The target is HmuT, a putative hemin-binding periplasmic protein from Leptospira; the sequence used here may be a single domain of it.

Target sequence: MKKLITLALFLCLPASIFAEAKDLRIVTLNGTVSEIVFALGKGKLVVGNDTSSLYPPEALALPKVGYQRALSAEGILSLKPNLILGLEYAGPPEVIEQLKSAGIKVIIYPGSPGVEPALNNILAIGKDIGAEKEAQKIVQDIRKKHSKIAEKVSKLKSKPKVLFVYHRGTSLAQVSGTETPADEMIRLGGGINAVNGFKGFKPITPEAVIAAQPDIILIPSRGLESLGGKDGVFSLPGVKDTPAGKKARVVSIDDLVLLGFGPRLGQGIEELFESFHSKTSEKK

The starting design is a 65-residue minibinder: MTPEEKILDFMKRGLVIRDEFLDAYDKWDAKGTGDKKEYNRIMKKYQKKFDKLSKKQNKFLDELK

Predicted structure:
Amino acid sequence: MKKLITLALFLCLPASIFAEAKDLRIVTLNGTVSEIVFALGKGKLVVGNDTSSLYPPEALALPKVGYQRALSAEGILSLKPNLILGLEYAGPPEVIEQLKSAGIKVIIYPGSPGVEPALNNILAIGKDIGAEKEAQKIVQDIRKKHSKIAEKVSKLKSKPKVLFVYHRGTSLAQVSGTETPADEMIRLGGGINAVNGFKGFKPITPEAVIAAQPDIILIPSRGLESLGGKDGVFSLPGVKDTPAGKKARVVSIDDLVLLGFGPRLGQGIEELFESFHSKTSEKK
Amino acid sequence: MTPEEKILDFMKRGLVIRDEFLDAYDKWDAKGTGDKKEYNRIMKKYQKKFDKLSKKQNKFLDELK
């Protein structure tokens, strides 16, 4: 009986129709902002985004406008946006001023890490693009997941020491001290940052890694790939001589989930808690 | 290469330019001098690289229409 492959085409068409003639043409300047707009059901209004815009897969198909800290004014203007949404540190400032001088509405949201700042950004973007109900639904989901994990964290007898590693290309790997997105996510997942002697990121040294005595190496998925997998992590200076190296404990989470403080924040908190407090293998 | 693969290639090439920019910026920052002329040179260089990539991307997207 030949029923209705037609139904799949039908479902695609309604989504196109709801992108409707509001004439919004949105450029997003940050991967978290881009992900939020898609999660709010407004991804069809996005005409371009920057190279940090890695999720959802539909965001990859959009024209790129540079990197959020090194934007292409020509690339943005050629897309004829009437709304530009960015995060703190979008720049350089001269490009932002060019866009404003061209008469384009530019909204820059705070970049502070944390649950409440993330929720505030989702609500603010939802208001600015007419998706308030969708924003409230996402916010409530994140609050629920965070509260559930926060209660579990409050009952922990001990917490693992976690070393966050950032790596890209052939650069020297960096580790996270305090007051970073990584530091906040370690805390939310019920770990202790193994490094507390400095703020921000610094290059890895064997002395600092060994002194930190991490139980777990935490690394974004793209960093794990750029090191060539777990073996590359254990080859980092000093790591093999730590509890994490001896027990082969590497936790790897999607970059935007781990560091973006976006719509998947609740999922990220749950994934970290489960990975920090179980024998769970590296999540795919 | 399919259109989807070509678009992904533009993303990958953009990530290479980003990583080069971040390496240059990190070296400038590590000197600690705040040399504004060198900062502006780095910004101009990498904005130009992104502009060139955007032009290729826009030409390809126009060809799809």

The site is built largely from loops. The binder's first helix runs from the target's Leu54, Leu60 and Ala61, past Thr51 and Tyr67, to the positively charged Arg168 and Arg222. Its second helix meets the target's stretch from Pro63 to Ser78, along with Pro92.

Every structure and every gain or loss in binding described here is computed, not measured. Each variant makes one swap in the running best, initially the starting design, and only improvements are carried forward.

Leu61Val, in the binder's second helix, is predicted to have little effect on binding. Leucine rests against the target's Pro63, whereas the shorter valine only grazes it. Close contact here appears dispensable in this design, but nothing is gained, so leucine stays.

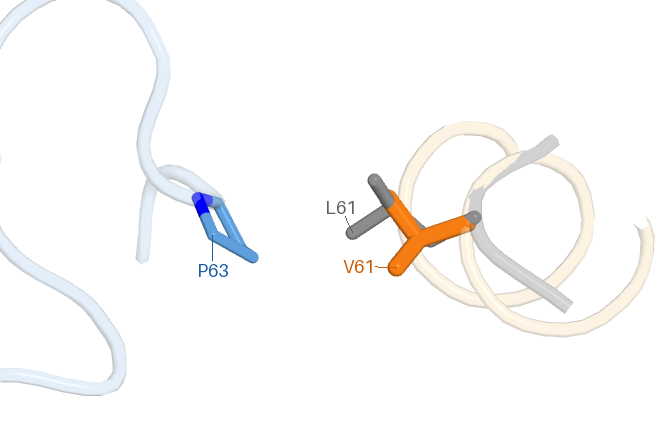
Leu61Val beside the target's Pro63, with the old side chain in gray, the new one in orange and the target's residues in blue. In every panel, a dashed line is a polar contact in that particular model; the text counts only contacts that most of the models share.

Asp26Tyr, in the first helix, renders the modelled binder less sticky toward the target. Aspartate forms a salt bridge with the target's Arg168, which a neutral aromatic ring cannot do. The lost charge is a plausible cause, although the variant cannot be placed reliably enough to say what tyrosine touches.

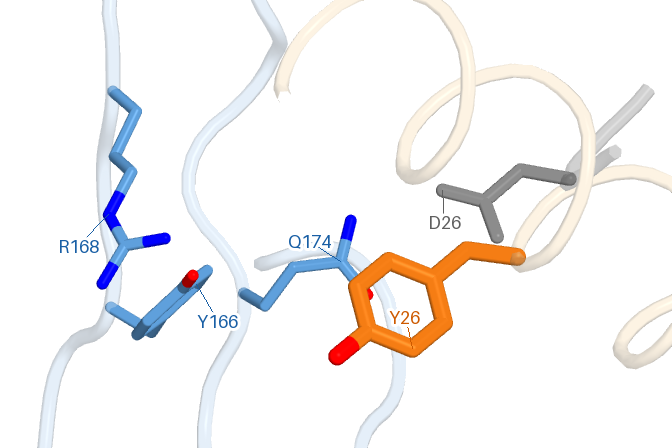
Asp26Tyr with the target's Tyr166, Arg168 and Gln174.

Arg18Gln, also in the first helix, seems to help predicted binding. Arginine lies against the target's Tyr67 but brings a positive charge close to the target's Arg222. Glutamine keeps the Tyr67 contact and adds a hydrogen bond to the target's Thr51, while the binder's Asp19 loses contact with the target's Arg168. Relief of repulsion and the new bond may both contribute. This variant becomes the running best.

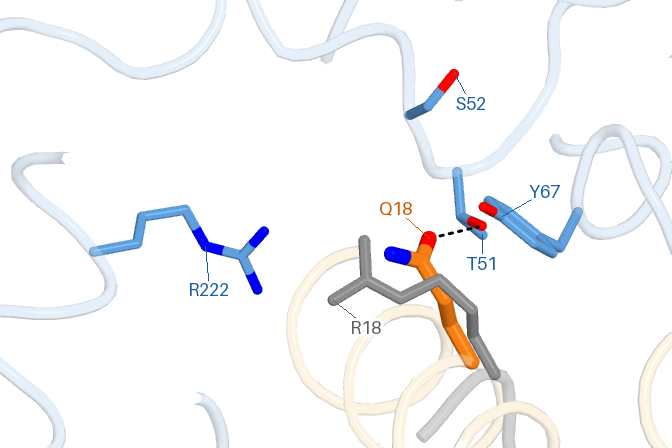
Arg18Gln among the target's Thr51, Ser52, Tyr67 and Arg222.

It seems that Leu15Lys, placed in the running best, is strongly unfavorable to computed binding. This first-helix leucine only brushes the target's Thr51, Leu54 and Arg222, and the lysine variant has no dependable bound arrangement. A positive charge probably sits badly beside a nonpolar leucine and an arginine, so the swap is dropped.

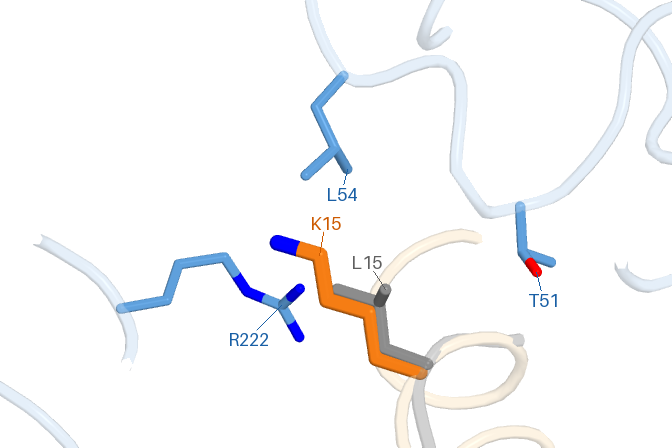
Leu15Lys, overlaid on the earlier design's pose, with the target's Thr51, Leu54 and Arg222.

With Phe50Thr in the second helix, the binder is predicted to roughly match the running best. The ring covers the target's Gly66 and Tyr67; threonine meets the target's Ser72 instead, and the binder's Met43 picks up the target's Pro92. The new contacts may offset those lost. Phenylalanine is retained.

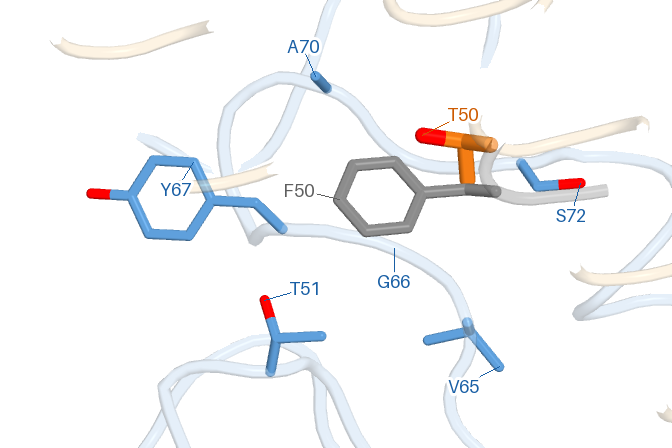
Phe50Thr near the target's Gly66, Tyr67, Ala70 and Ser72.

Asn58Val, further along that helix, seems to enhance predicted affinity greatly. Asparagine makes only glancing contact with the target's Ser78 and Leu79, while valine settles against the target's Pro63. A nonpolar side chain on a proline ring is a likely source of the gain, though other contacts shift too. The binder's Ile7, Asp19 and Met43 gain the target's Leu60, Arg168 and Ala70, respectively, and the binder's Met11 and Gln47 give up some contacts. Val58 is carried forward.

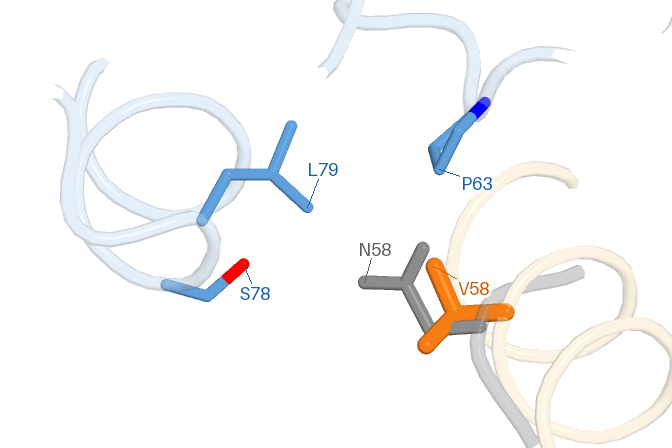
Asn58Val with the target's Pro63, Ser78 and Leu79.

Leu61Met is predicted to weaken binding. Methionine trades leucine's close fit against the target's Pro63 for faint contact with that residue and the target's Ala61. A salt bridge that the running best makes from its Asp19 to the target's Arg222 also disappears. Since valine loosened the Pro63 contact at no clear cost, this distant loss may matter more.

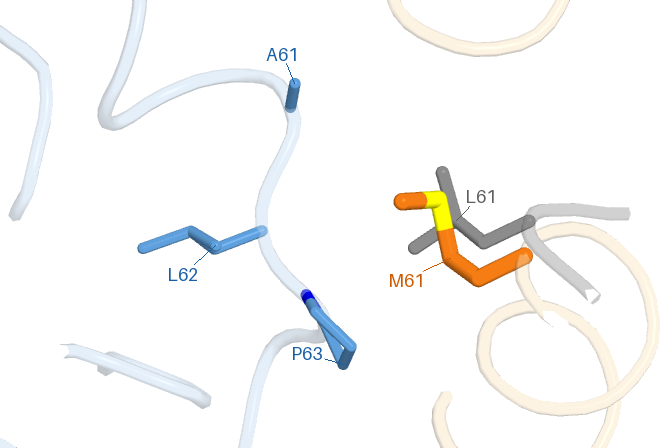
Leu61Met beside the target's Ala61, Leu62 and Pro63.

Leu61Pro makes the modelled binder far less sticky. The contact with the target's Pro63 goes and proline finds no lasting partner, although the binder's Met11 gains the target's Leu60. Proline lacks the backbone hydrogen that helical bonding needs, so distortion of the second helix may explain why it fares worse than valine or methionine. Leucine again stays.

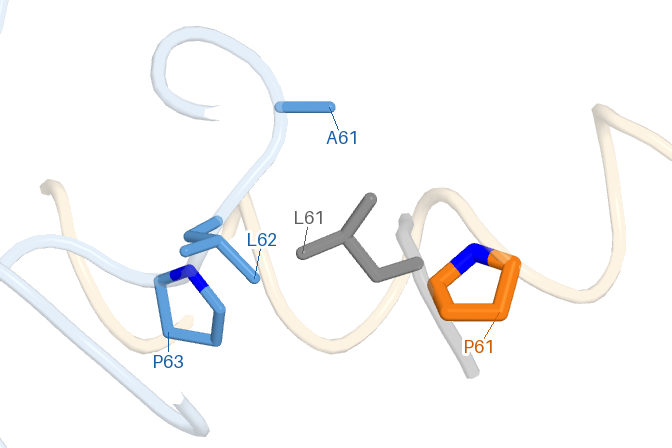
Leu61Pro with the target's Ala61, Leu62 and Pro63.

Leu15Phe seems to hurt computed binding. In the running best, leucine now sits against the target's Leu54 and Arg222, and phenylalanine touches the same pair. However, the binder's Ile7, Met11 and Asp19 lose the target's Leu60, Leu54 and Arg168, respectively, with some new contacts forming elsewhere. The bulkier ring may disturb its neighbors; together with the lysine result, this suggests a preference for a medium-sized nonpolar side chain.

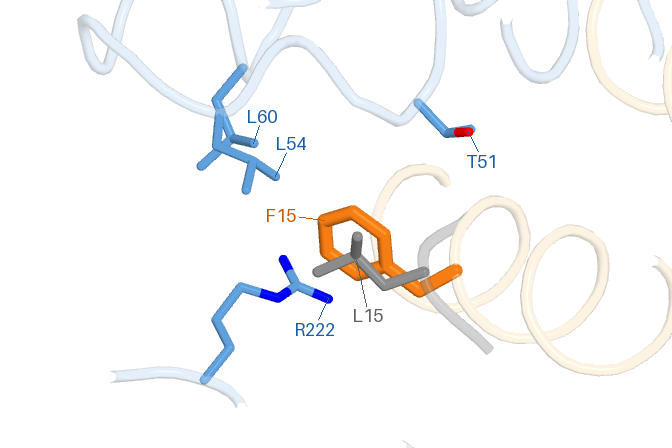
Leu15Phe among the target's Thr51, Leu54, Leu60 and Arg222.

Placed in the running best, Ile7Ala appears unfavorable to predicted binding. Isoleucine, early in the first helix, spans the target's Leu60 and Ala61, but alanine reaches only Ala61. The binder's Met11 gains contacts while its Leu15 and Met43 lose some. A lone methyl group is probably too small to cover this nonpolar patch.

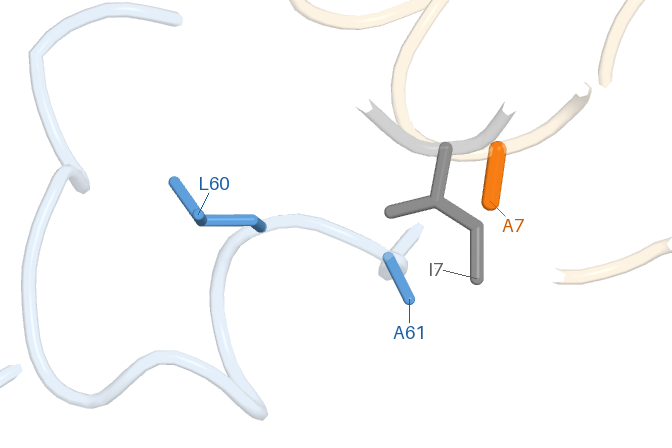
Ile7Ala next to the target's Leu60 and Ala61.

With Asp23Glu in the first helix, the binder is expected to underperform the running best. Aspartate makes a salt bridge to the target's Arg168, whereas glutamate merely skims that residue and the target's Thr170. The binder's Ile7, Asp19 and Met43 also lose contacts. The charge is unchanged, so the extra methylene group presumably puts it in the wrong place.

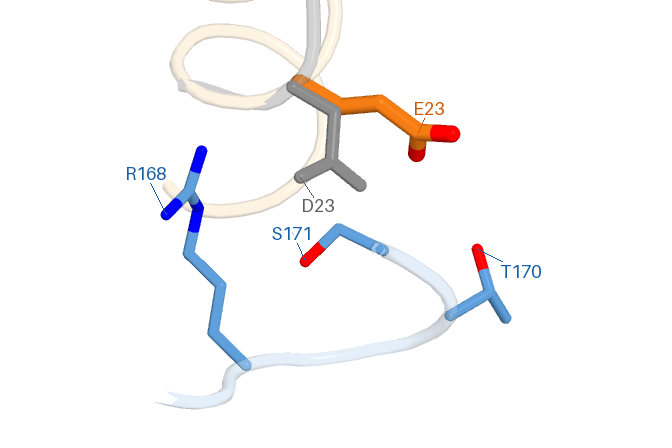
Asp23Glu with the target's Arg168, Thr170 and Ser171.

Asp19Gln, one turn earlier, seems to diminish predicted affinity sharply. Glutamine still lies against the target's Arg168 but cannot keep aspartate's salt bridge to the target's Arg222. The binder's Ile7 also loses the target's Leu60, and its Met11 and Leu15 lose the target's Leu54. The charge pair may help hold this whole stretch of helix in position.

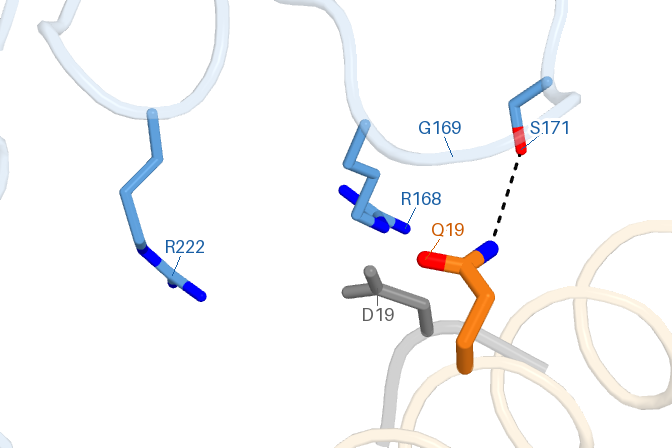
Asp19Gln among the target's Arg168, Gly169, Ser171 and Arg222.

Asp26Gly weakens computed binding. Glycine gives up the salt bridge to the target's Arg168 and makes no stable contact of its own. That arginine also loses its bridge to the binder's Asp23 and its hydrogen bond to the backbone of the binder's Leu22, and the binder's Asp19 loses its bridge to the target's Arg222. Glycine may loosen the helix, but the missing charge is the simplest explanation that also covers tyrosine. Aspartate stays.

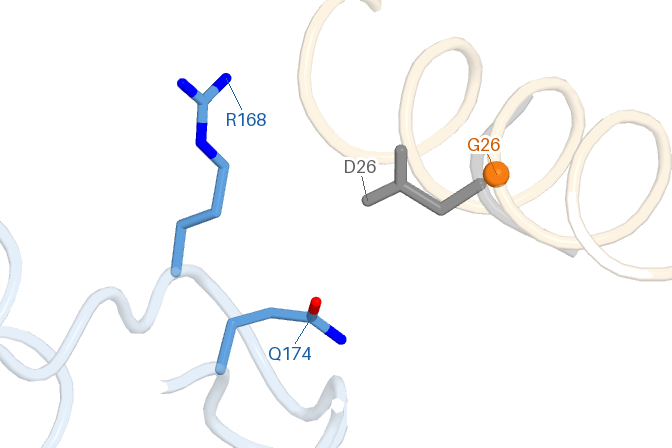
Asp26Gly with the target's Arg168 and Gln174.

Gly14Phe, in the first helix, renders the modelled binder stickier. Glycine hardly reaches the target's Thr51, while the ring lies against both Thr51 and the target's Lys64. Nearby, the binder's Met11 moves from the target's Leu54 to its Leu60 and Lys64. The ring likely fills vacant space along the carbon-rich parts of threonine and lysine. Phe14 joins the running best.

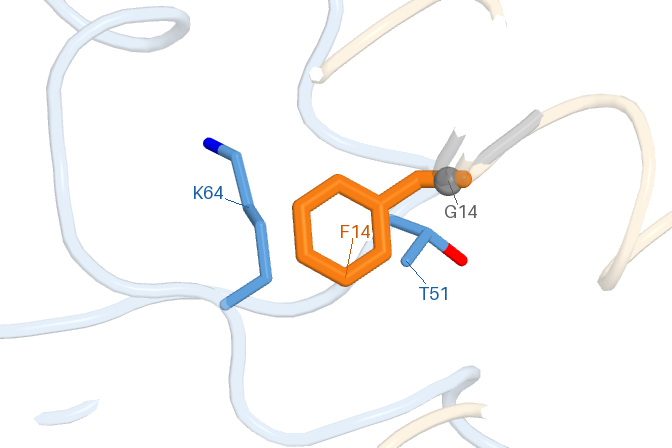
Gly14Phe beside the target's Thr51 and Lys64.

Met11Phe, a turn away, seems to hurt predicted binding badly. Phenylalanine keeps methionine's contacts with the target's Leu60 and Lys64 and adds its Leu54, and the second helix gains contacts too. Yet the binder's Ile7 loses the target's Leu60, and the binder's Leu15 loses the target's Leu54 and Arg222. A rigid ring may crowd out neighbors that flexible methionine accommodates.

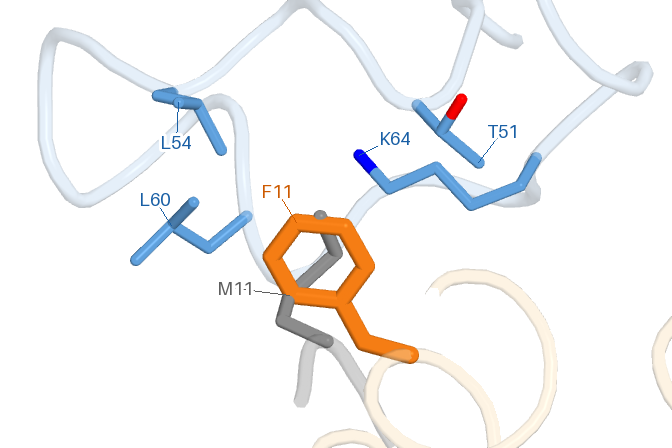
Met11Phe among the target's Thr51, Leu54, Leu60 and Lys64.

It seems that Met43Tyr, in the second helix, is inconsequential for computed binding. Tyrosine keeps methionine's contact with the target's Ala70, reaches its Pro92 and hydrogen bonds to the backbone of its Leu71. The binder's Gln47, however, loses its own bond to that backbone and meets the target's Ser72. One bond may simply replace another, and methionine is kept.

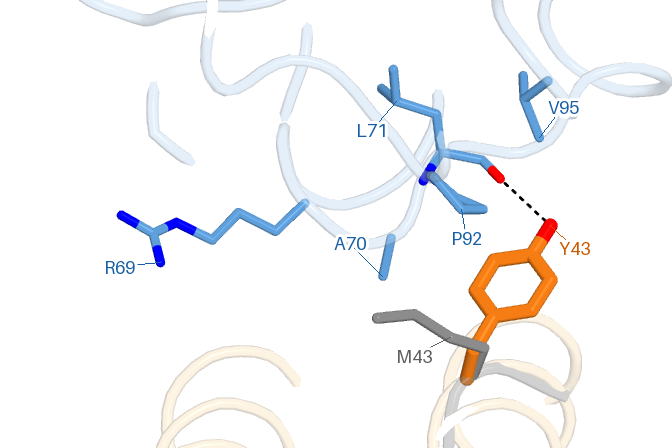
Met43Tyr near the target's Ala70, Leu71 and Pro92.

With Gln57Phe in the same helix, the binder appears to match the running best in predicted binding. Glutamine touches the target's Pro63 and hydrogen bonds to the backbone of its Leu62 and Lys64; phenylalanine only leans on Lys64. Contacts elsewhere are both gained and lost, and they do not clearly explain why the missing bonds cost so little. Glutamine remains.

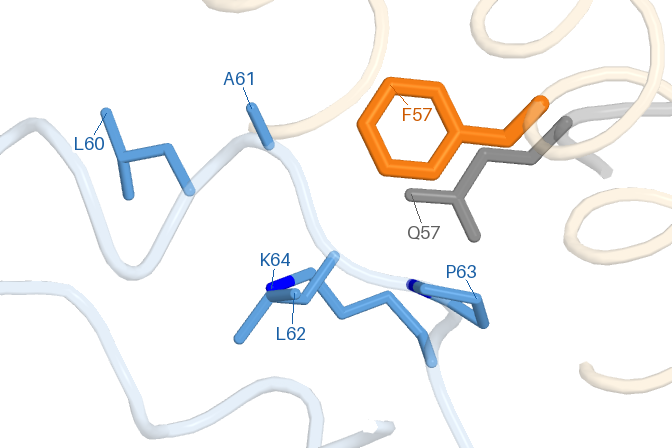
Gln57Phe along the target's Leu60 to Lys64.

The overall best design carries Gly14Phe, Arg18Gln and Asn58Val. It is predicted to bind far better than the starting design, and its interface is modelled with confidence.

Final sequence: MTPEEKILDFMKRFLVIQDEFLDAYDKWDAKGTGDKKEYNRIMKKYQKKFDKLSKKQVKFLDELK

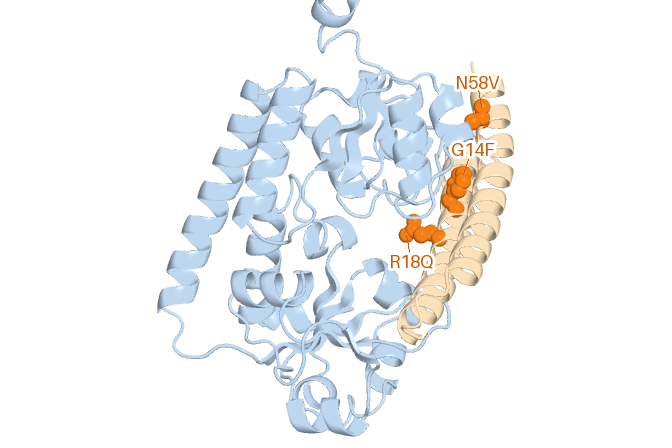
The whole final complex, with the target in pale blue, the binder in pale orange and the side chains that differ from the start as orange spheres.

Against this target, the predictions favor aspartates at binder positions 19, 23 and 26, facing the target's Arg168 and Arg222, with length as well as charge mattering at 23. At binder position 18 they favor a neutral hydrogen bonder such as glutamine. They also favor nonpolar side chains of suitable size: the binder's Ile7, Met11 and Leu15 over the target's Leu54, Leu60 and Ala61, an aromatic ring at 14 against the target's Thr51 and Lys64, and valine at 58 against its Pro63. The binder's Phe21, Leu22 and Tyr25 cover the region around the target's Tyr67 and Arg69 but are untested, while binder positions 43, 50 and 57 each tolerate the one alternative tried. The predictions argue against positive charge at binder positions 15 and 18, phenylalanine at 11 or 15, shrinking 7 to alanine, removing the charge at 19 or 26, and methionine or especially proline at 61.